# A minibinder against a Micromonospora cellulose-binding domain

The starting design, an 88-residue minibinder, meets its target with a sheet, a loop and part of a helix. The target comes from a Micromonospora cellulose binding domain-containing protein.

Target sequence: MTVRTTGGGEPPTGGCRVTYAANSWSTGFTGSIAVANTGASAWPNWTLTFRFTGNQQVTQGWSAKFSQSGQQVTVTNESWNGTVAVKGSVSVGFNATYSGTNAAPVGFAVNGTPCTVN

Starting design: SFADGIEEFKGEIEKKLSDNQFVVRLTVIVDGEEYTFSLLVQRDGKKLNLIFALLQGHADISMKETYVIGQEILDKYHDEILEVIENN

In silico complex, binder last:
Amino acid sequence: MTVRTTGGGEPPTGGCRVTYAANSWSTGFTGSIAVANTGASAWPNWTLTFRFTGNQQVTQGWSAKFSQSGQQVTVTNESWNGTVAVKGSVSVGFNATYSGTNAAPVGFAVNGTPCTVN
Amino acid sequence: SFADGIEEFKGEIEKKLSDNQFVVRLTVIVDGEEYTFSLLVQRDGKKLNLIFALLQGHADISMKETYVIGQEILDKYHDEILEVIENN
Repeated sequence: MTVRTTGGGEPPTGGCRVTYAANSWSTGFTGSIAVANTGASAWPNWTLTFRFTGNQQVTQGWSAKFSQSGQQVTVTNESWNGTVAVKGSVSVGFNATYSGTNAAPVGFAVNGTPCTVN
Repeated sequence: SFADGIEEFKGEIEKKLSDNQFVVRLTVIVDGEEYTFSLLVQRDGKKLNLIFALLQGHADISMKETYVIGQEILDKYHDEILEVIENN
């Protein structure tokens, strides 16, 4: 899996990079999100936001606190994983329901800064 | 294998999702370095099956590699992890 790229891509300064994976069955799925700090400073705490494009509803989350309003999901650190060094990362998981197509979320951002997506 | 190098192991329930689905947080020491995994496991009787594995930090370890390592840890420490689940 070679995404980086000689030609295309400088990562955004002050940024983040997200890797998303999901394991789906007919009415539900488990998702995982790895978030890398590609910025210039450590995070003392973090808020990850993203938006589903369908009817996905988070039912449970772990390694973070999950809340959802409509399609918009907000994910905040626990007490034990809030500090993320430069070049460090955190990973979180969740269960959700859906019907129809289960497209990957869009609009990943950490602490208000849009993330690149692998 | 990664699991063969584990010097210390501690497991705890991170979250009970249902009667048969759990997230266990595993803290291991390998070469003096701490690794914190969260394993999503499905219990079928006395058997635990790995669904997903998360690793905090260690950005050089991919999600695919994290799953493989998570399976190694679950295989090696199966009974210990099951005991943590049963005594929650």

Binder L17, V23 and L40 lie against target W62, while binder E14 and S38 hydrogen-bond to target S63. Binder residues 54–57 follow target strand 89–92, and the binder's helix rests M63 on target T19 and residues 32–34.

All structures and binding effects here are computed estimates that only experiments could confirm. Each variant carries replacements in the binder and is compared with the reference, the best design so far.

## Polar contacts along the sheet

The first variant combines K15A and Q21E. K15 hydrogen-bonds to the backbone of target G61, and Q21 to target N95. Predicted binding is reduced. Neither new residue keeps a steady contact, and the missing hydrogen bonds may together explain the decline.

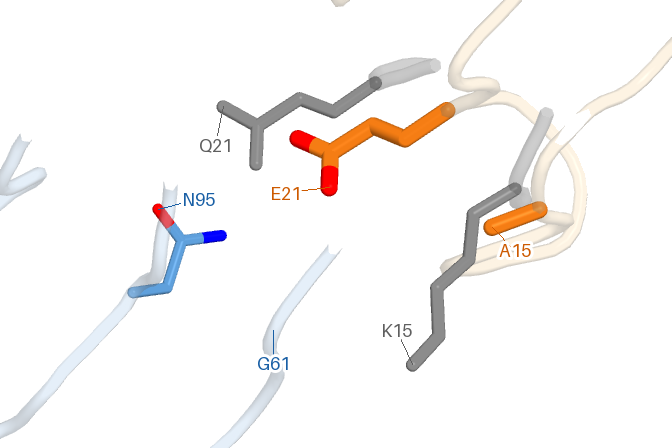
K15A and Q21E with target G61 and N95, showing old side chains in gray, new ones in orange and target residues in blue. The close-ups each come from a single predicted structure, whose polar contacts are dashed; the text counts only contacts that most of the models share.

E14D shortens the side chain bonded to target S63, while F52Y adds a hydroxyl to a ring lying on target A22, N23 and T30. The modelled interface deteriorates sharply. D14 only grazes the target and Y52 retains just T30. Aspartate has glutamate's charge but probably lacks the necessary reach.

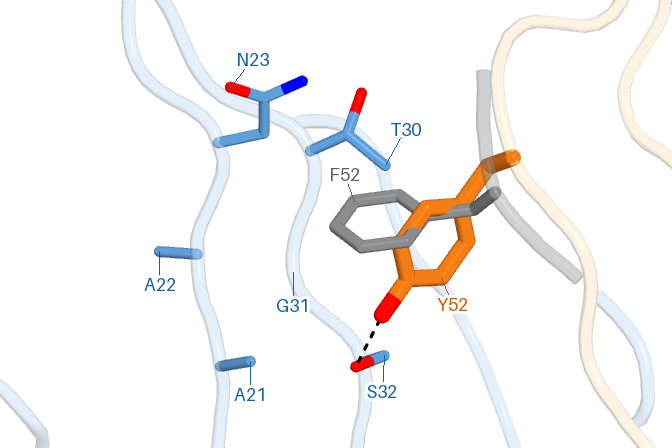
F52Y with target residues 21–23 and 30–32.

Q21K alters the partner of target N95, and Q56L replaces a glutamine that touches target W80 and bonds to the S91 backbone. Predicted affinity decreases greatly. K21 finds no steady partner, and L56 keeps only W80. Leucine's side chain cannot hydrogen-bond, which may contribute.

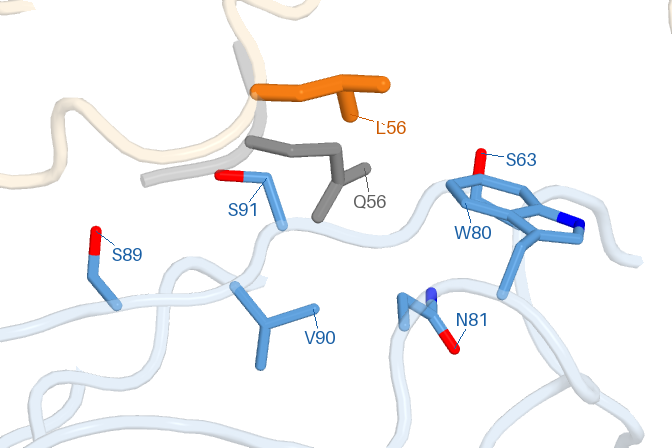
Q56L with target W80, N81 and residues 89–91.

## The periphery

E12K reverses a charge that has no steady target contact, and T36I changes a residue that just brushes target W80. This variant comes out ahead in the prediction and becomes the reference, so both replacements carry forward. The contacts at these positions are essentially unchanged and do not explain the gain.

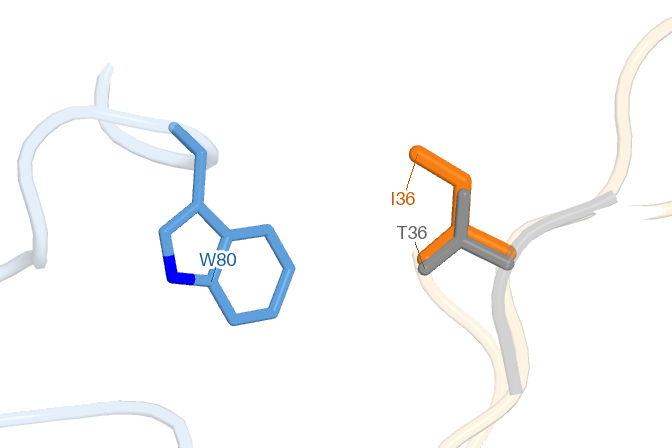
T36I with target W80.

Y67K, in the helix, and N88Q, at the C-terminus, replace residues without steady target contacts. Predicted binding is essentially unchanged, and the reference stays. The new side chains also remain clear of the target, which probably explains their tolerance.

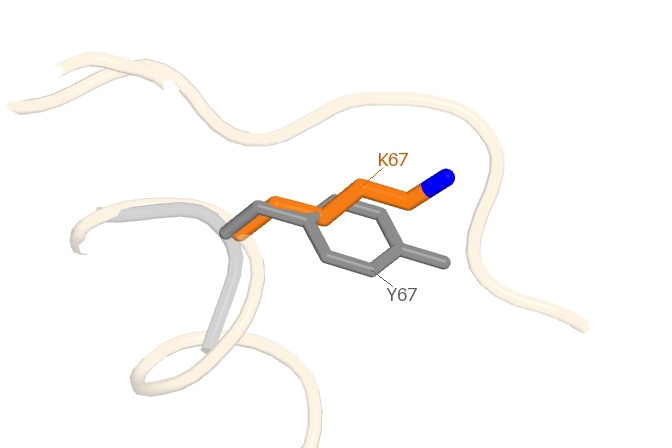
Y67K, with no target residue close enough to be drawn.

## The fourth strand, its loop and their neighbors

E14L removes the carboxylate bonded to target S63, and L54T shrinks a side chain resting on target S91 and V92. The predicted effect is strongly negative. The complex cannot be modelled reliably, so the new contacts are unknown. Giving up both a polar anchor and hydrophobic packing is a plausible cause.

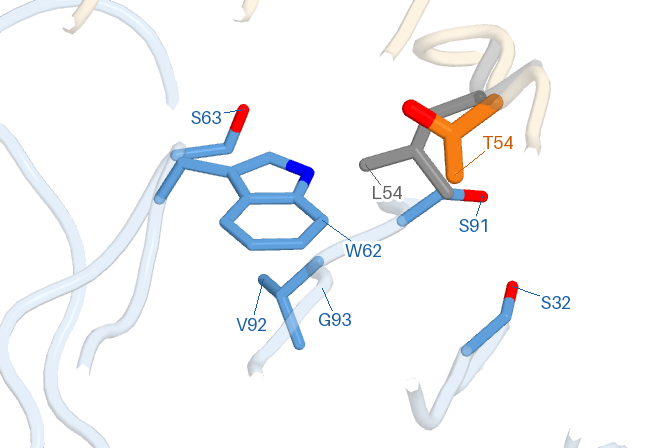
L54T with target S32, W62, S91 and V92.

V23M lengthens a residue against target W62, while G57N adds a side chain where the loop's backbone bonds to target S89. The variant comes out far behind in the prediction. Both contacts persist, but binder F52 shifts from target A22 and N23 toward W62, and binder Q21 loses N95. Methionine may crowd the tryptophan, though its effect is not isolated.

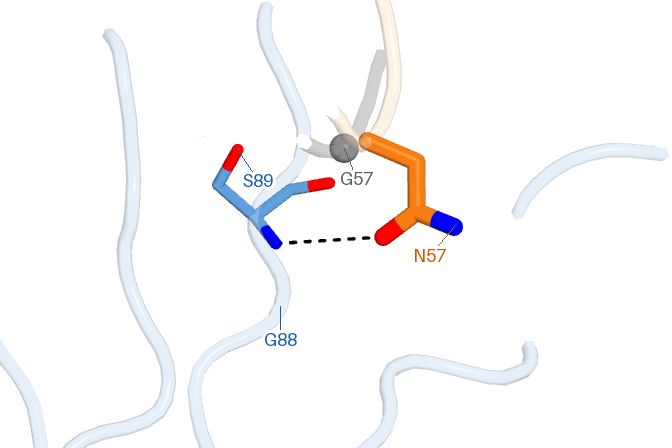
G57N with target G88 and S89.

S38D and L54E put acids in place of the serine bonded to target S63 and the leucine on target S91 and V92. Predicted affinity falls steeply. D38 still bonds to S63, and E54 bonds to target S32 and W62, yet binder E14 loses its hydrogen bonds to S63. Burying carboxylates probably costs more than the new bonds repay.

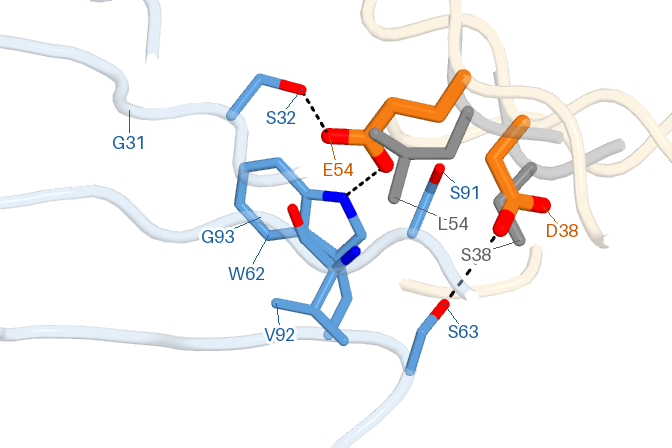
L54E and S38D with target S32, W62, S63, S91 and V92.

L40S trims a leucine lying on target W62, and G57E replaces the glycine paired with target S89. The modelled interface deteriorates. S40 hardly reaches W62, while E57 keeps the backbone pairing but loses the other bond to S89. Poorer hydrophobic cover of the tryptophan is one likely factor.

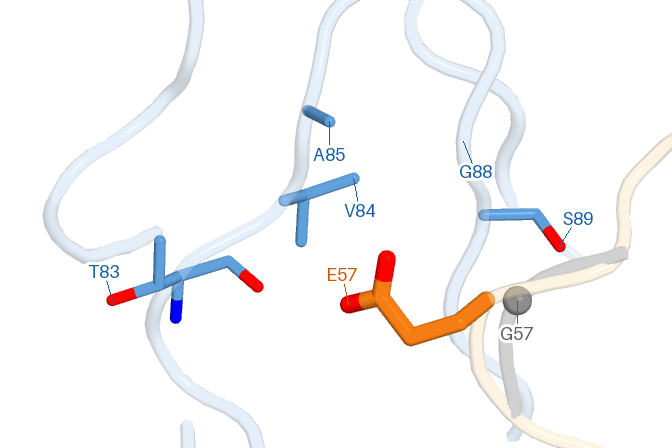
G57E with target T83, G88 and S89.

Q56N shortens the residue against target W80 and S91, while A59F enlarges one that skims target residues 87–89. Predicted binding is greatly reduced. N56 keeps the S91 bond and F59 packs against target A36 and residues 87–89, but binder G57 loses a bond to S89. The added bulk may displace the loop.

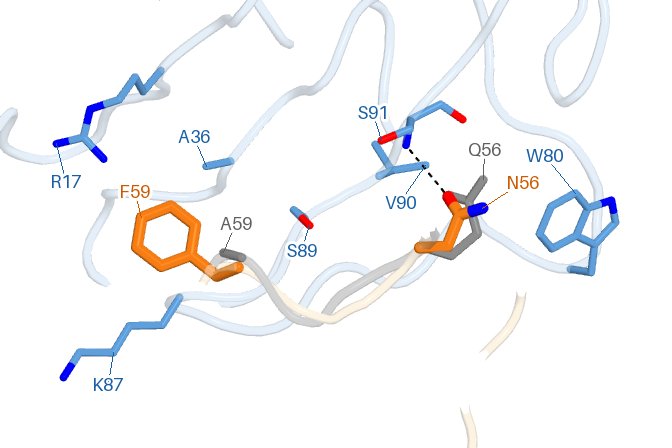
Q56N and A59F with target A36, W80, K87, S89 and S91.

## Across the target's sheet, from S32 to W80

F52Q replaces the ring that, in the reference, covers target residues 21–23 and 30–32. It comes with Y67K, at a position lacking steady contact. Predicted affinity increases, and the new reference keeps both replacements.

Q52 touches target W62 and hydrogen-bonds to it, to S32 and to the G31 backbone. A flexible amide can both donate and accept hydrogen bonds, and seems to suit this pocket better than phenylalanine or tyrosine. K67 still makes no steady contact and belonged to an earlier neutral variant, so F52Q is the likelier source of the gain.

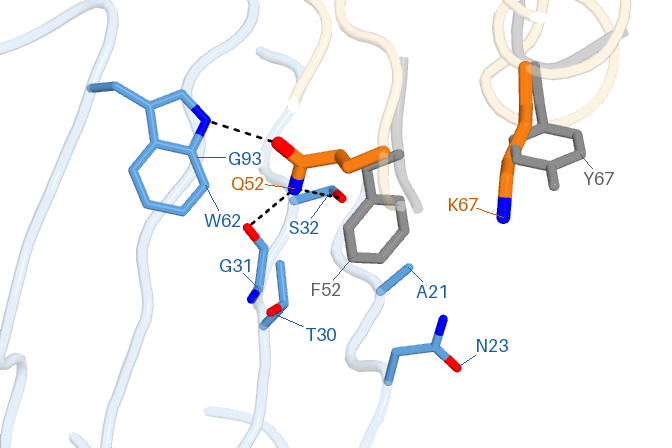
F52Q and Y67K with target T30, G31, S32 and W62.

R25S shortens an arginine resting on target W80, and G57D adds an acid beside target S89. The predicted effect is about neutral, leaving the reference in place. S25 loses W80, while D57 preserves the loop's bonds and adds one to the S89 backbone. Either both replacements are mild or they offset each other.

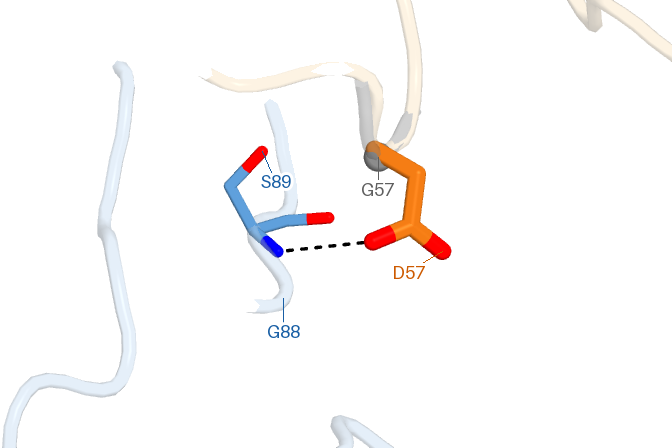
G57D with target G88 and S89.

V24L changes a residue with no steady target contact, and L54M replaces the leucine on target S91 and V92. The variant comes out behind in the prediction. L24 stays clear of the target, but M54 extends to target S32 and G93, and binder Q52 no longer packs against W62. The longer side chain may intrude on the glutamine's space.

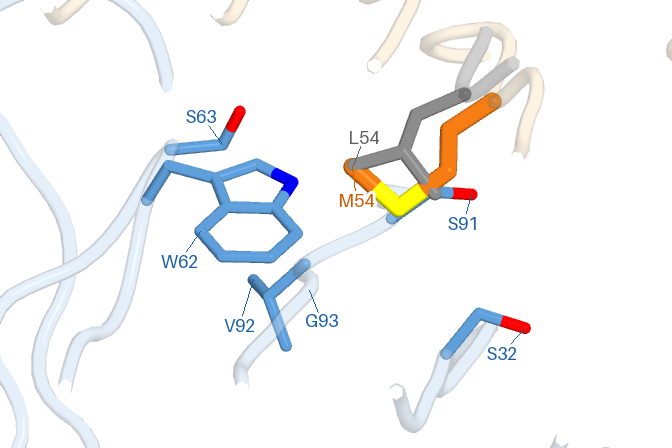
L54M with target S32, W62 and residues 91–93.

R25I and Q56Y replace two residues touching target W80, the latter also bonded to target S91. Predicted binding is about the same, and neither is kept. Both still touch W80. Y56 also reaches target N81, T83 and V90, trading the S91 bond for one to the T83 backbone. This may compensate for that loss and for binder Q21 releasing N95.

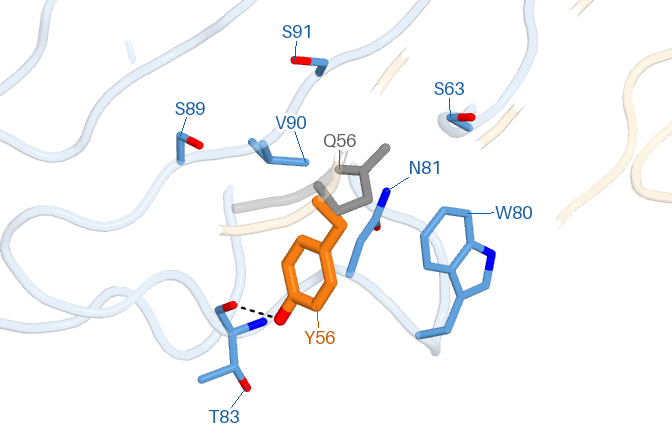
Q56Y with target W80, N81, T83, V90 and S91.

## Around target W62 and S63

E14R reverses the charge beside target S63. L17D replaces a leucine that packs against target Q60 and W62 and bonds to Q60 through its backbone. The predicted effect is strongly negative. Neither new residue holds a steady contact, suggesting that the first strand has lost its anchorage.

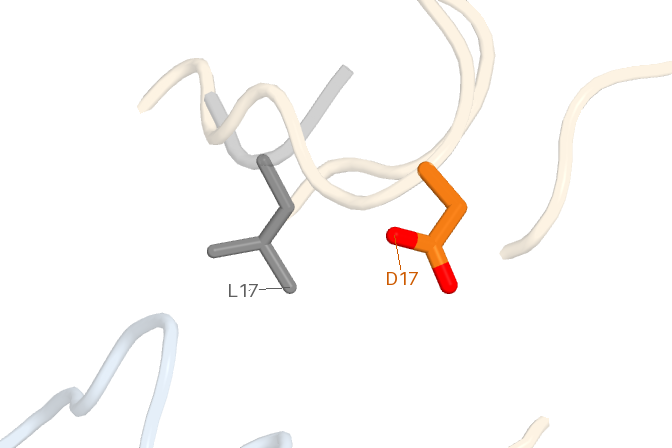
L17D, with the old binder laid onto the new pose and no target residue close enough to be drawn.

S38D returns at the partner of target S63, now with L40V against target W62. The modelled interface deteriorates severely. Both contacts survive, but binder E14 again loses its hydrogen bonds to S63. Since this happens in both S38D variants, the two acids probably repel each other or compete for the serine.

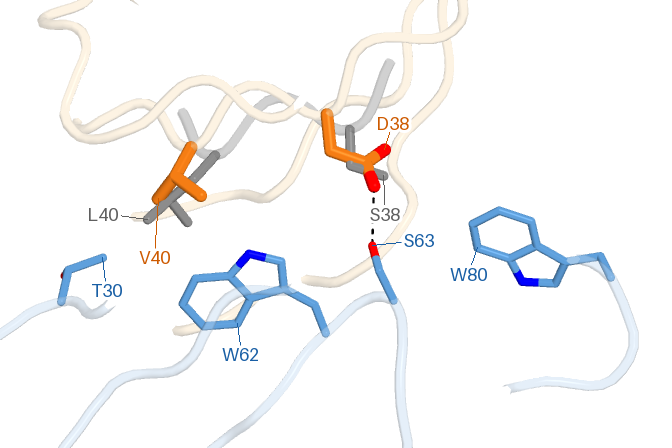
S38D and L40V with target T30, W62, S63 and W80.

L40F enlarges the residue on target W62, and L54P puts proline in the strand beside target S91 and V92. Predicted affinity decreases sharply. F40 also reaches target T30, P54 keeps only S91, and binder Q52 stops packing against W62. Proline may distort the strand, and the larger ring may crowd Q52.

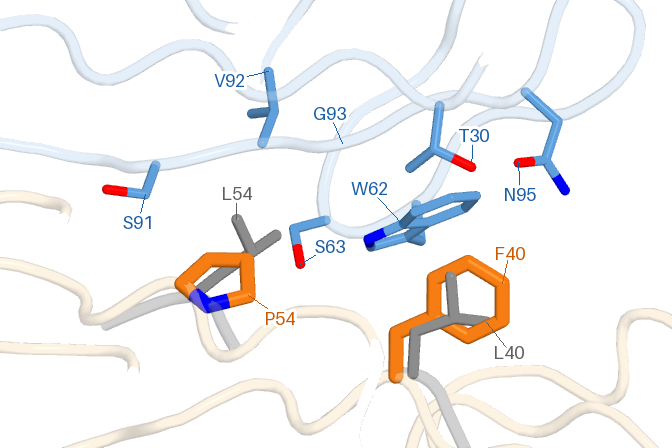
L54P and L40F with target T30, W62, S91 and V92.

L54F and Q56L replace the leucine on target S91 and V92 and the glutamine on target W80 and S91. This variant comes out far behind in the prediction. F54 spreads to target S32, W62 and G93, and binder Q52 loses its hydrogen bonds there and to G31. L56 also lacks the S91 bond. The ring appears to gain contact at the expense of a polar network.

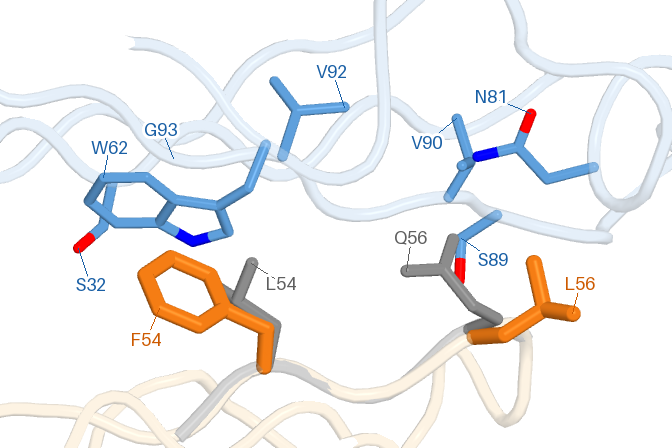
L54F and Q56L with target S32, W62, V90, V92 and G93.

## The whole interface

The best design carries E12K, T36I, F52Q and Y67K. Its predicted binding is greatly improved over the start, and its interface is modelled with confidence.

Final design: SFADGIEEFKGKIEKKLSDNQFVVRLTVIVDGEEYIFSLLVQRDGKKLNLIQALLQGHADISMKETKVIGQEILDKYHDEILEVIENN

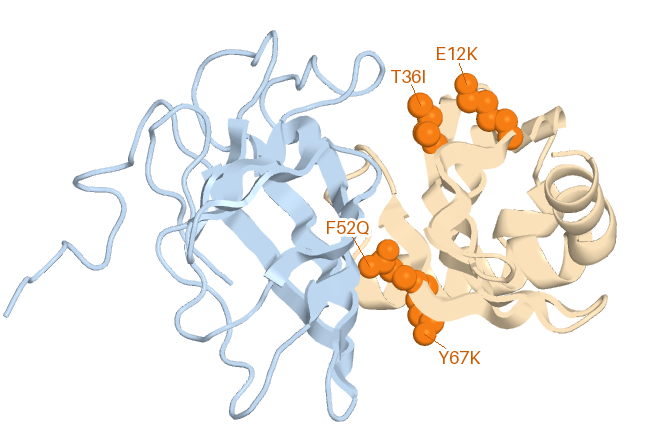
The final complex, with the target pale blue, the binder pale orange and side chains that differ from the start as orange spheres.

Because replacements came in pairs, individual preferences remain inferences. The predictions favor surrounding target W62 with moderately sized aliphatic side chains, binder L17, V23 and L40, and meeting its polar edge with a glutamine at binder position 52 that also bonds to target G31 and S32. Beside it, leucine at binder position 54 covers target S91 and V92 without crowding. Every variant that changes this leucine fares worse.

At target S63, the predictions favor binder E14 accompanied by a small, neutral S38. Binder L55 and G57 supply backbone bonds to target S91 and S89, and position 56 appears to need both packing and a hydrogen bond, from glutamine or possibly tyrosine. Binder K15, Q21 and M63 complete the rim, while positions 25, 67 and 88 seem permissive.

The features to avoid are a second acid beside E14, lost hydrophobic cover on target W62, and added bulk near Q52 or at binder position 59. On this surface, extra contact does not seem to pay when it displaces well-placed hydrogen bonds.